Changes to a nanobody against Thiomonas HxsD

The starting design is a 123-residue nanobody directed at HxsD, a His-Xaa-Ser system protein from an unclassified Thiomonas. All structures and binding outcomes here are computed, and none has been tested by experiment.

Target: MQMLTLSFDAKLYEAESIQKAAYRFIDRLAAQIALVNSQIICELRSDKPLSQDQADRLRQDFNKEVLDQQLRLRIKRETEQERNLILSLAFSRTEFQSLE

Starting design: QVQLQESGGGLVQAGGSLRVSCAASGRTSSIKAMAWFRQAPGKEREFLAAMFSRRLIIYGDSVRGRFTISRDYAKNSVDLQLDGLRPEDTAVYYCAASNDPDADPFSEDYLYWGQGTQVTVSS

Here is the predicted structure of the unmutated complex.
Amino acid sequence: MQMLTLSFDAKLYEAESIQKAAYRFIDRLAAQIALVNSQIICELRSDKPLSQDQADRLRQDFNKEVLDQQLRLRIKRETEQERNLILSLAFSRTEFQSLE
Amino acid sequence: QVQLQESGGGLVQAGGSLRVSCAASGRTSSIKAMAWFRQAPGKEREFLAAMFSRRLIIYGDSVRGRFTISRDYAKNSVDLQLDGLRPEDTAVYYCAASNDPDADPFSEDYLYWGQGTQVTVSS
Repeated sequence: MQMLTLSFDAKLYEAESIQKAAYRFIDRLAAQIALVNSQIICELRSDKPLSQDQADRLRQDFNKEVLDQQLRLRIKRETEQERNLILSLAFSRTEFQSLE
Repeated sequence: QVQLQESGGGLVQAGGSLRVSCAASGRTSSIKAMAWFRQAPGKEREFLAAMFSRRLIIYGDSVRGRFTISRDYAKNSVDLQLDGLRPEDTAVYYCAASNDPDADPFSEDYLYWGQGTQVTVSS
């Protein structure tokens, strides 16, 4: 069997992070992600047969990528919020200066 | 540009099945994801399923194993098989597509949308 099943607690993990992680592996596996209540079920199907050690490494690598993608999303959202605030303040000052 | 056309909707009894299909035309080589949403009267549009590059499939919470997204090579379409239909599945079913593999697959930020196909499930 060339399939791994991983389960993620939706209260701790974002489905978007898991989707982005799975996309990073699309060259060598097919993936199915299903949201079921408080769980995100991820099935990974490898193109090549996997030994137990290879399967364990794939599971570890995938979990690491999910966490990395979750961090990337958090930074992206926080950076966008700061940039939008700065632009809003700049536009407010520009409009005020024009009235002067 | 890309145009999407849904088909296969209709009236079906509870417990029955339907297959809805989404055909894409135009500059379809740029499409990276295709998705199905639905919207029941008085409710928000709801994500059902998406397919990225034929190798990544995502199902929303409401699907619970009852719906299956697939590619139909004979019709060159992305289909959603609707099994075990219930009256609460009554909705307009929409096909959507995106050129961006990094876009949030669950949001309504898809670039292209079809007109929708009505699915009505009688009790």

Numbering runs sequentially along each chain, not by an antibody scheme. The binder's CDR2 lies along a target strand, with R55, I57 and Y59 hydrogen bonding backbone to backbone with target A31, I33 and L35. Binder F52, L56, I58 and CDR3 meet the neighboring helix, around target A15 to Y23, while framework D61 and R64 reach target N37.

The I57->T mutant is predicted to gain affinity. Threonine gives up isoleucine's packing against target Q32 but keeps the backbone hydrogen bonds to target A31 and I33. It remains beta-branched, which suits a strand, and may be more comfortable beside polar glutamine. This mutant becomes the working design.

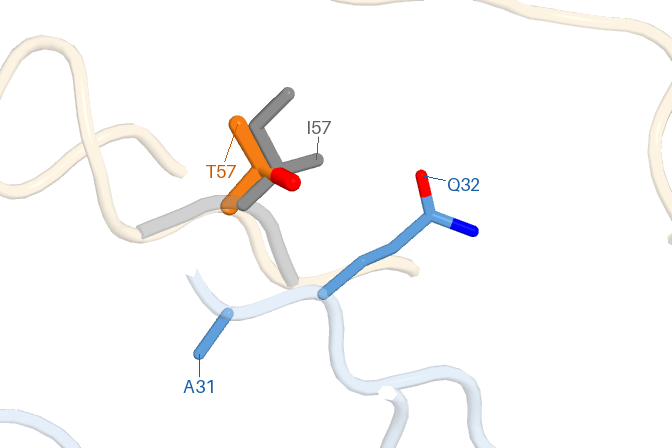
I57->T beside target A31 and Q32, with the old side chain gray, the new one orange and target residues blue. Only one of the repeated predictions is pictured each time, with dashes for its possible hydrogen bonds; the text follows the consensus of the predictions, so the two can differ.

If we introduce R55->N and P101->E, we expect much looser binding. Asparagine keeps the hydrogen bonds to the target backbone at I26 and A31, but loses arginine's salt bridge to target D47 and its packing on L29. E101 gains a hydrogen bond and packing with target Y23, where proline only grazed K20. Losing the long, positive side chain is a plausible cost, though the two changes are not separated.

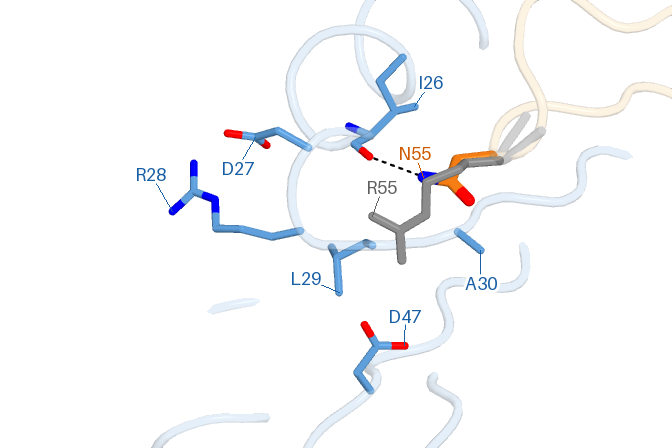
R55->N among target I26, L29, A30 and D47.

Modeling I58->L with D104->L suggests far poorer binding. L58 still packs on target Q19 and I33. L104 still lies against target E16, now without a like charge, while binder D102 loses its backbone hydrogen bond to target K20. These modest shifts do not explain so large a drop.

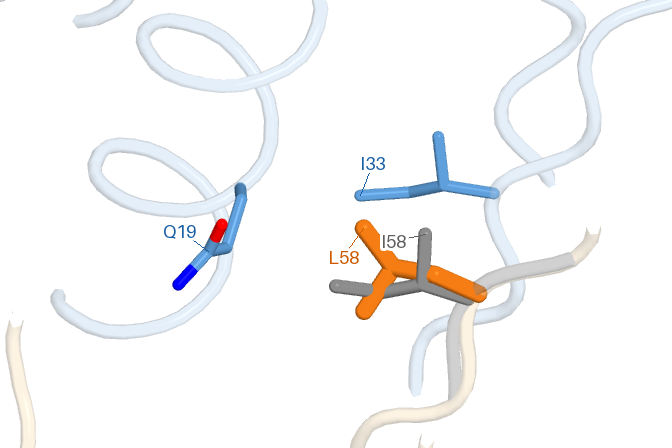
I58->L beside target Q19 and I33.

As for F52->M with P101->D, the binder ends up binding worse in the model. The phenylalanine ring rests on target Q19 and Y23, whereas methionine only brushes Q19. D101 packs and hydrogen bonds with target Y23, and binder D102 gains a salt bridge to target K20. The polar gains may not make up for the lost aromatic surface.

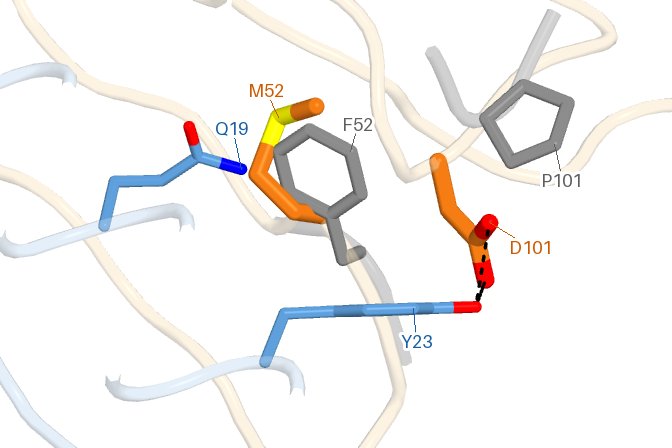
F52->M and P101->D near target Q19 and Y23, with the old binder laid onto the new pose.

R55->Y with T57->F appears highly detrimental to predicted binding. The mutant cannot be placed reliably on the target, so its contacts are unknown. Both positions pair with the target strand in the working design, and tyrosine cannot reproduce the salt bridge to target D47, but either ring could be responsible.

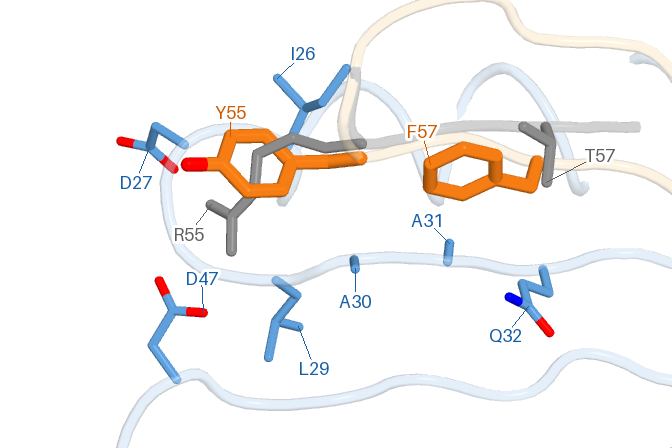
R55->Y and T57->F with target I26, A31, Q32 and D47.

P105->V likely makes the binder looser than the working design. Proline packs on target Q19, while valine just skims target L35. Binder F106 loses its packing on target A15 and L35, and binder D102 trades its backbone hydrogen bond to target K20 for a salt bridge. New framework contacts with target L35 and V36 do not appear to compensate. Proline's constrained backbone may hold CDR3 in shape.

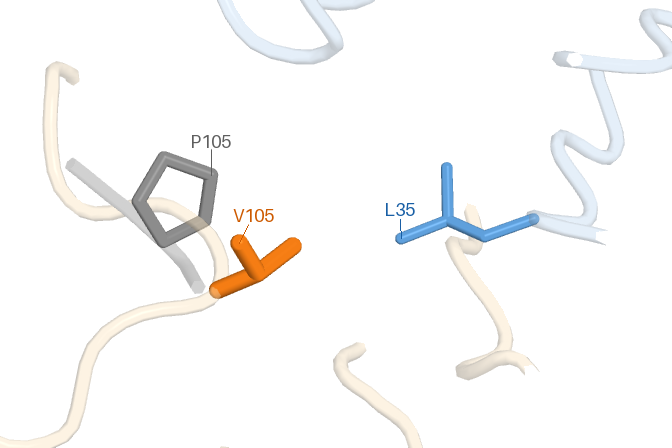
P105->V near target L35, with the old binder laid onto the new pose.

The F106->W mutant is predicted to lose a great deal of affinity. Phenylalanine packs on both target A15 and L35, but tryptophan keeps only A15. Binder R64 loses its hydrogen bond to target N37, although it gains packing on target V36, as binder D102 does on target K20. The larger ring probably fits poorly between helix and strand.

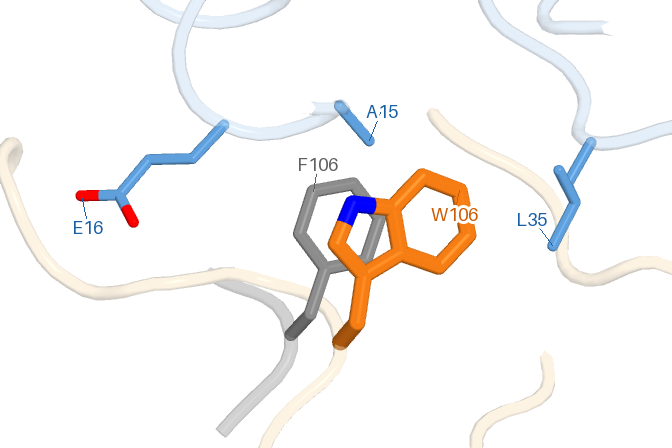
F106->W among target A15, E16 and L35.

With R55->D and L56->T, the expected result is much looser binding. No trustworthy placement emerges, so any explanation rests on the old contacts. Aspartate would put a negative charge where arginine paired with target D47, and threonine offers less nonpolar surface than the leucine covering target A22, Y23 and A31.

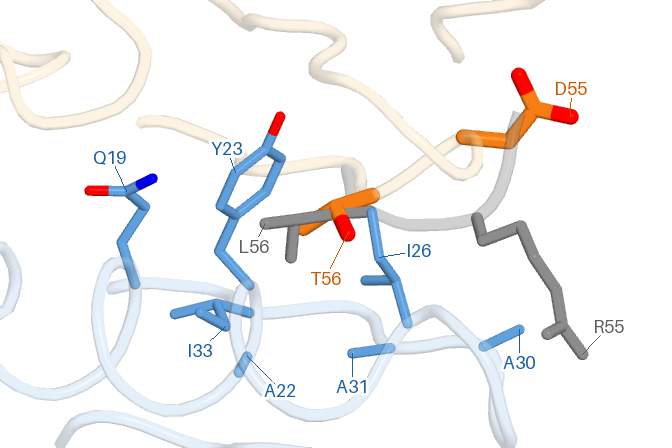
R55->D and L56->T near target A22, Y23, I26 and A31, with the mutant laid onto the earlier design's pose.

The calculation for S53->D with P105->R suggests far poorer binding. D53 packs on target I26, which serine hardly reached, but R105 leaves target Q19 and only grazes A15 and L35. New hydrogen bonds form to target Q19, D27 and L35, while those from binder R64 to target N37 and binder D102 to target K20 disappear, along with F106's packing on target A15. This resembles the earlier proline replacement, though D53 may contribute.

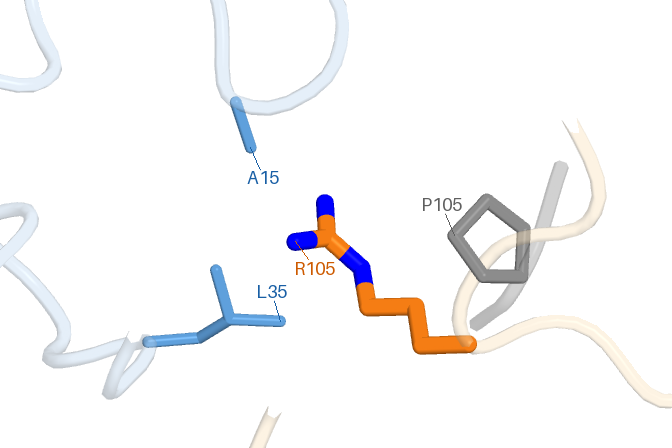
P105->R near target A15 and L35, with the old binder laid onto the new pose.

As for A33->V with D104->N, the binder is predicted to bind better. Binder position 33, in CDR1, has no lasting target contact before or after. N104 keeps aspartate's packing on target E16 without setting two negative charges together. Relieved repulsion is a reasonable inference, but valine may help indirectly, and the earlier mutant containing L104 removed the same charge and fared badly. Both changes join T57 in the working design.

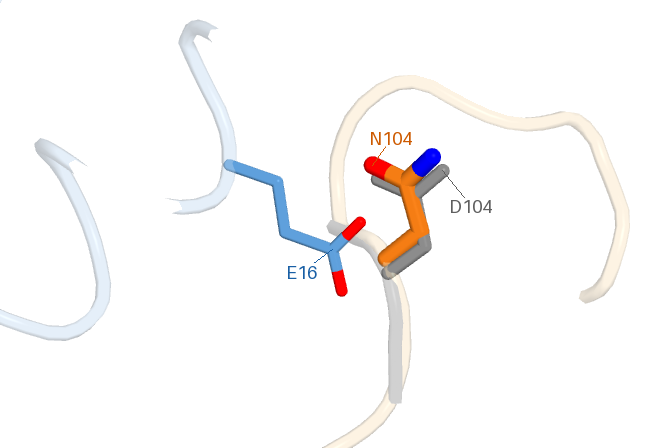
D104->N beside target E16.

On this background, P105->V appears detrimental to predicted binding. Packing on target Q19 again gives way to glancing contacts, here with A15 and L35. Binder D102 loses its backbone hydrogen bond to target K20 and forms salt bridges to K20 and K76, but also approaches negatively charged E16. Binder F52 and D61 lose their packing on target Y23 and L35, respectively, so the disturbance extends beyond CDR3.

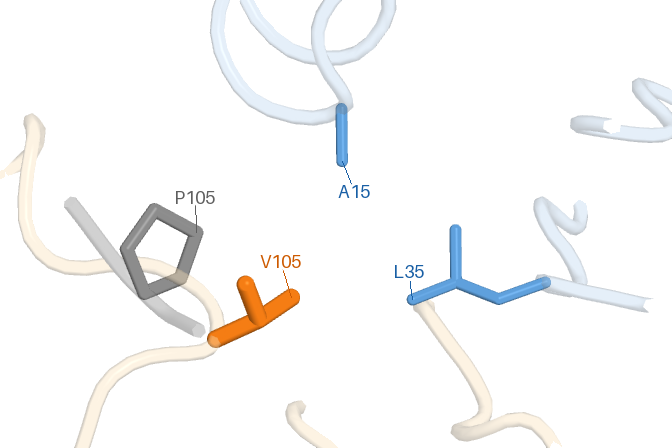
P105->V near target A15 and L35, with the old binder laid onto the new pose.

S53->G likely makes the binder neither tighter nor looser. Serine's faint contact with target I26 disappears, and binder L56 picks up packing on target I33. The serine side chain seems to contribute little, and the working design stays as it is.

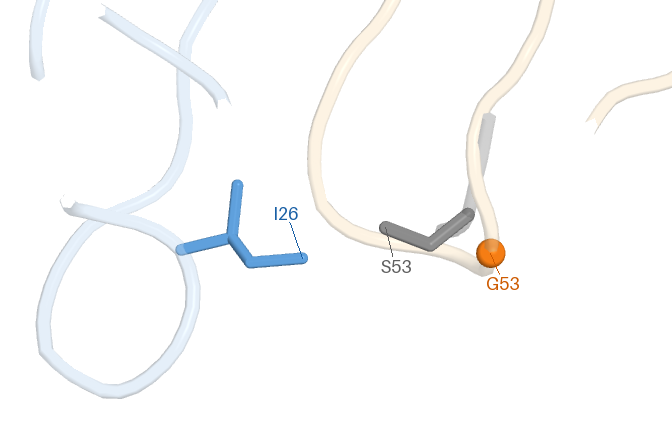
S53->G near target I26.

The R54->D mutant is expected to keep about the same affinity. Neither residue holds a contact with the target, which probably explains why a charge reversal is tolerated right beside binder R55. The change is not kept.

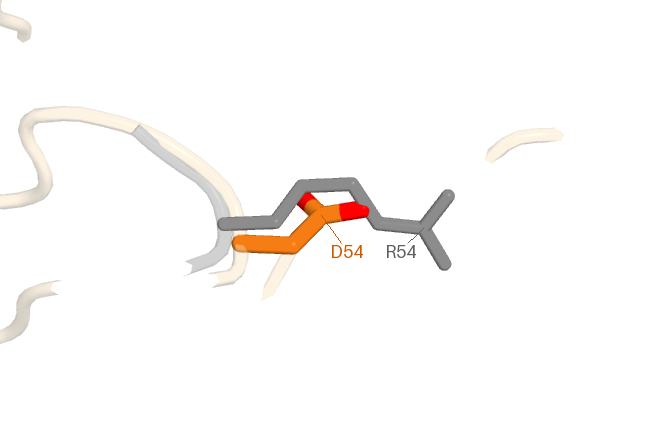
R54->D, with no target residue close enough to draw.

If we introduce N99->F and P105->V, the model shows looser binding. Position 99 stays clear of the target, and V105 exchanges proline's packing on target Q19 for a light touch on A15. Binder D102 and A103 both lose backbone hydrogen bonds to target K20, and F52 leaves target Y23. Binder N104 gains a hydrogen bond to target Q19, and D102 bridges to target K20 while nearing E16. The outcome resembles that of valine alone.

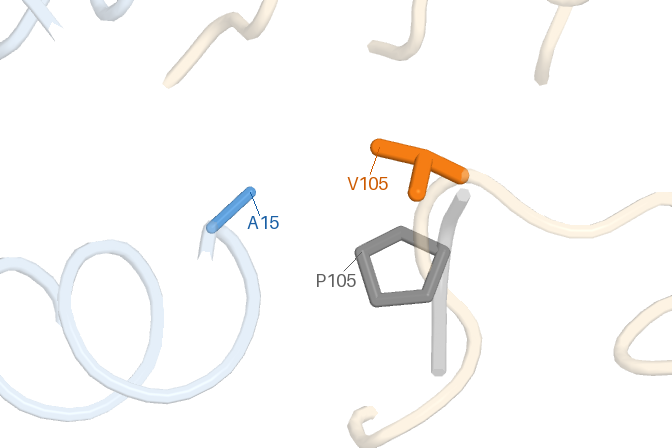
P105->V near target A15, with the old binder laid onto the new pose.

Modeling A103->L with P105->V suggests much poorer binding. L103 lacks alanine's backbone hydrogen bond to target K20 and only brushes E16 and Q19, while V105 leaves target Q19 and skims L35. Binder D102 loses its own bond to target K20, F52 comes off target Y23, and D61 shifts its packing from target L35 to V36 while gaining a backbone bond to L35. Leucine may be harder to accommodate once the proline is gone.

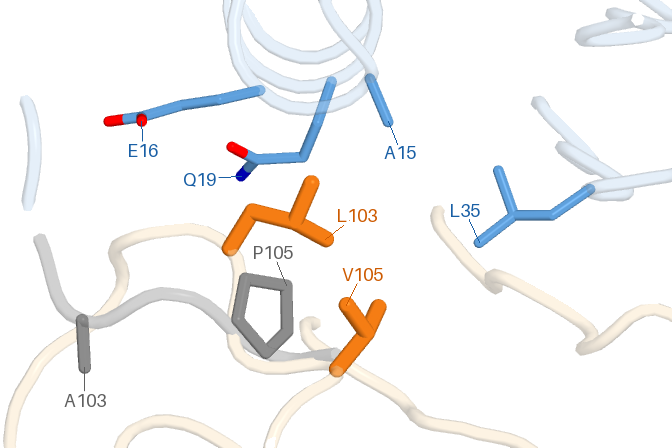
A103->L and P105->V among target A15, E16, Q19 and L35, with the old binder laid onto the new pose.

As for S53->G with A103->L, the binder is computed to bind about as well as before. With P105 present, L103 keeps the backbone hydrogen bond to target K20. Glycine again drops the faint contact with target I26, and binder L56 gains packing on target I33. Neither change is adopted.

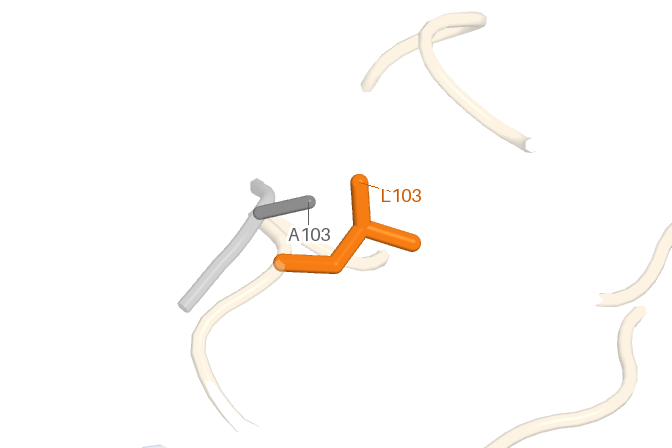
A103->L, with no target residue close enough to draw.

A103->L alone appears inconsequential for predicted binding. Here the backbone hydrogen bond to target K20 gives way to slight contacts with Q19 and K20, and binder F106 loses its packing on target E16. Leucine thus seems tolerated by itself, and costly only alongside V105. The working design retains alanine.

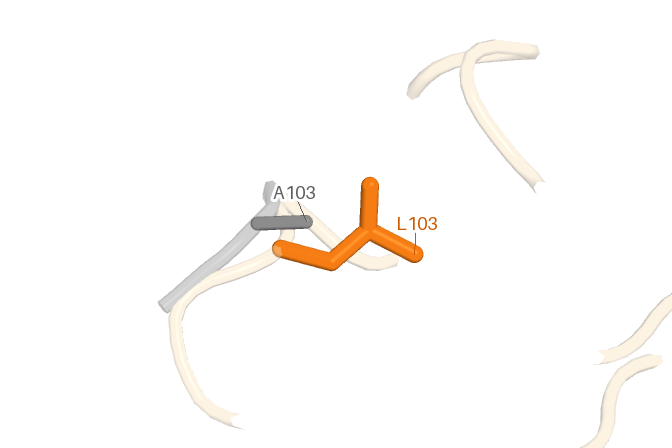
A103->L on its own, with no target residue close enough to draw.

The best design overall carries A33->V, I57->T and D104->N. It is predicted to bind far better than the start, and its interface is modeled with confidence.

Final design: QVQLQESGGGLVQAGGSLRVSCAASGRTSSIKVMAWFRQAPGKEREFLAAMFSRRLTIYGDSVRGRFTISRDYAKNSVDLQLDGLRPEDTAVYYCAASNDPDANPFSEDYLYWGQGTQVTVSS

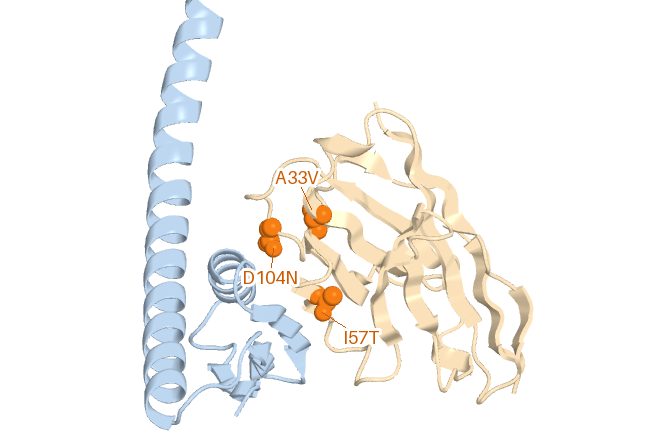
The whole final complex, with the target pale blue, the binder pale orange and the changed side chains as orange spheres.

The predictions favor a binder that pairs with the target strand through the backbone of positions 55, 57 and 59, with a small, polar, beta-branched threonine at 57 and framework D61 and R64 reaching target N37. They favor a long, positive R55 toward target D47, and aromatic or nonpolar F52, L56 and I58 against target Q19, A22, Y23 and I33, although these four were only replaced alongside other changes.

In CDR3, the models favor proline at 105 against target Q19, phenylalanine at 106 between target A15 and L35, and backbone hydrogen bonding from D102 to target K20. A neutral, polar N104 beside target E16 is favored in combination with binder V33. Positions 53, 54 and 103 have some latitude. The predictions argue against replacing the proline, enlarging F106 or giving up R55, and added salt bridges to target K20 do not offset lost packing in any of these mutants.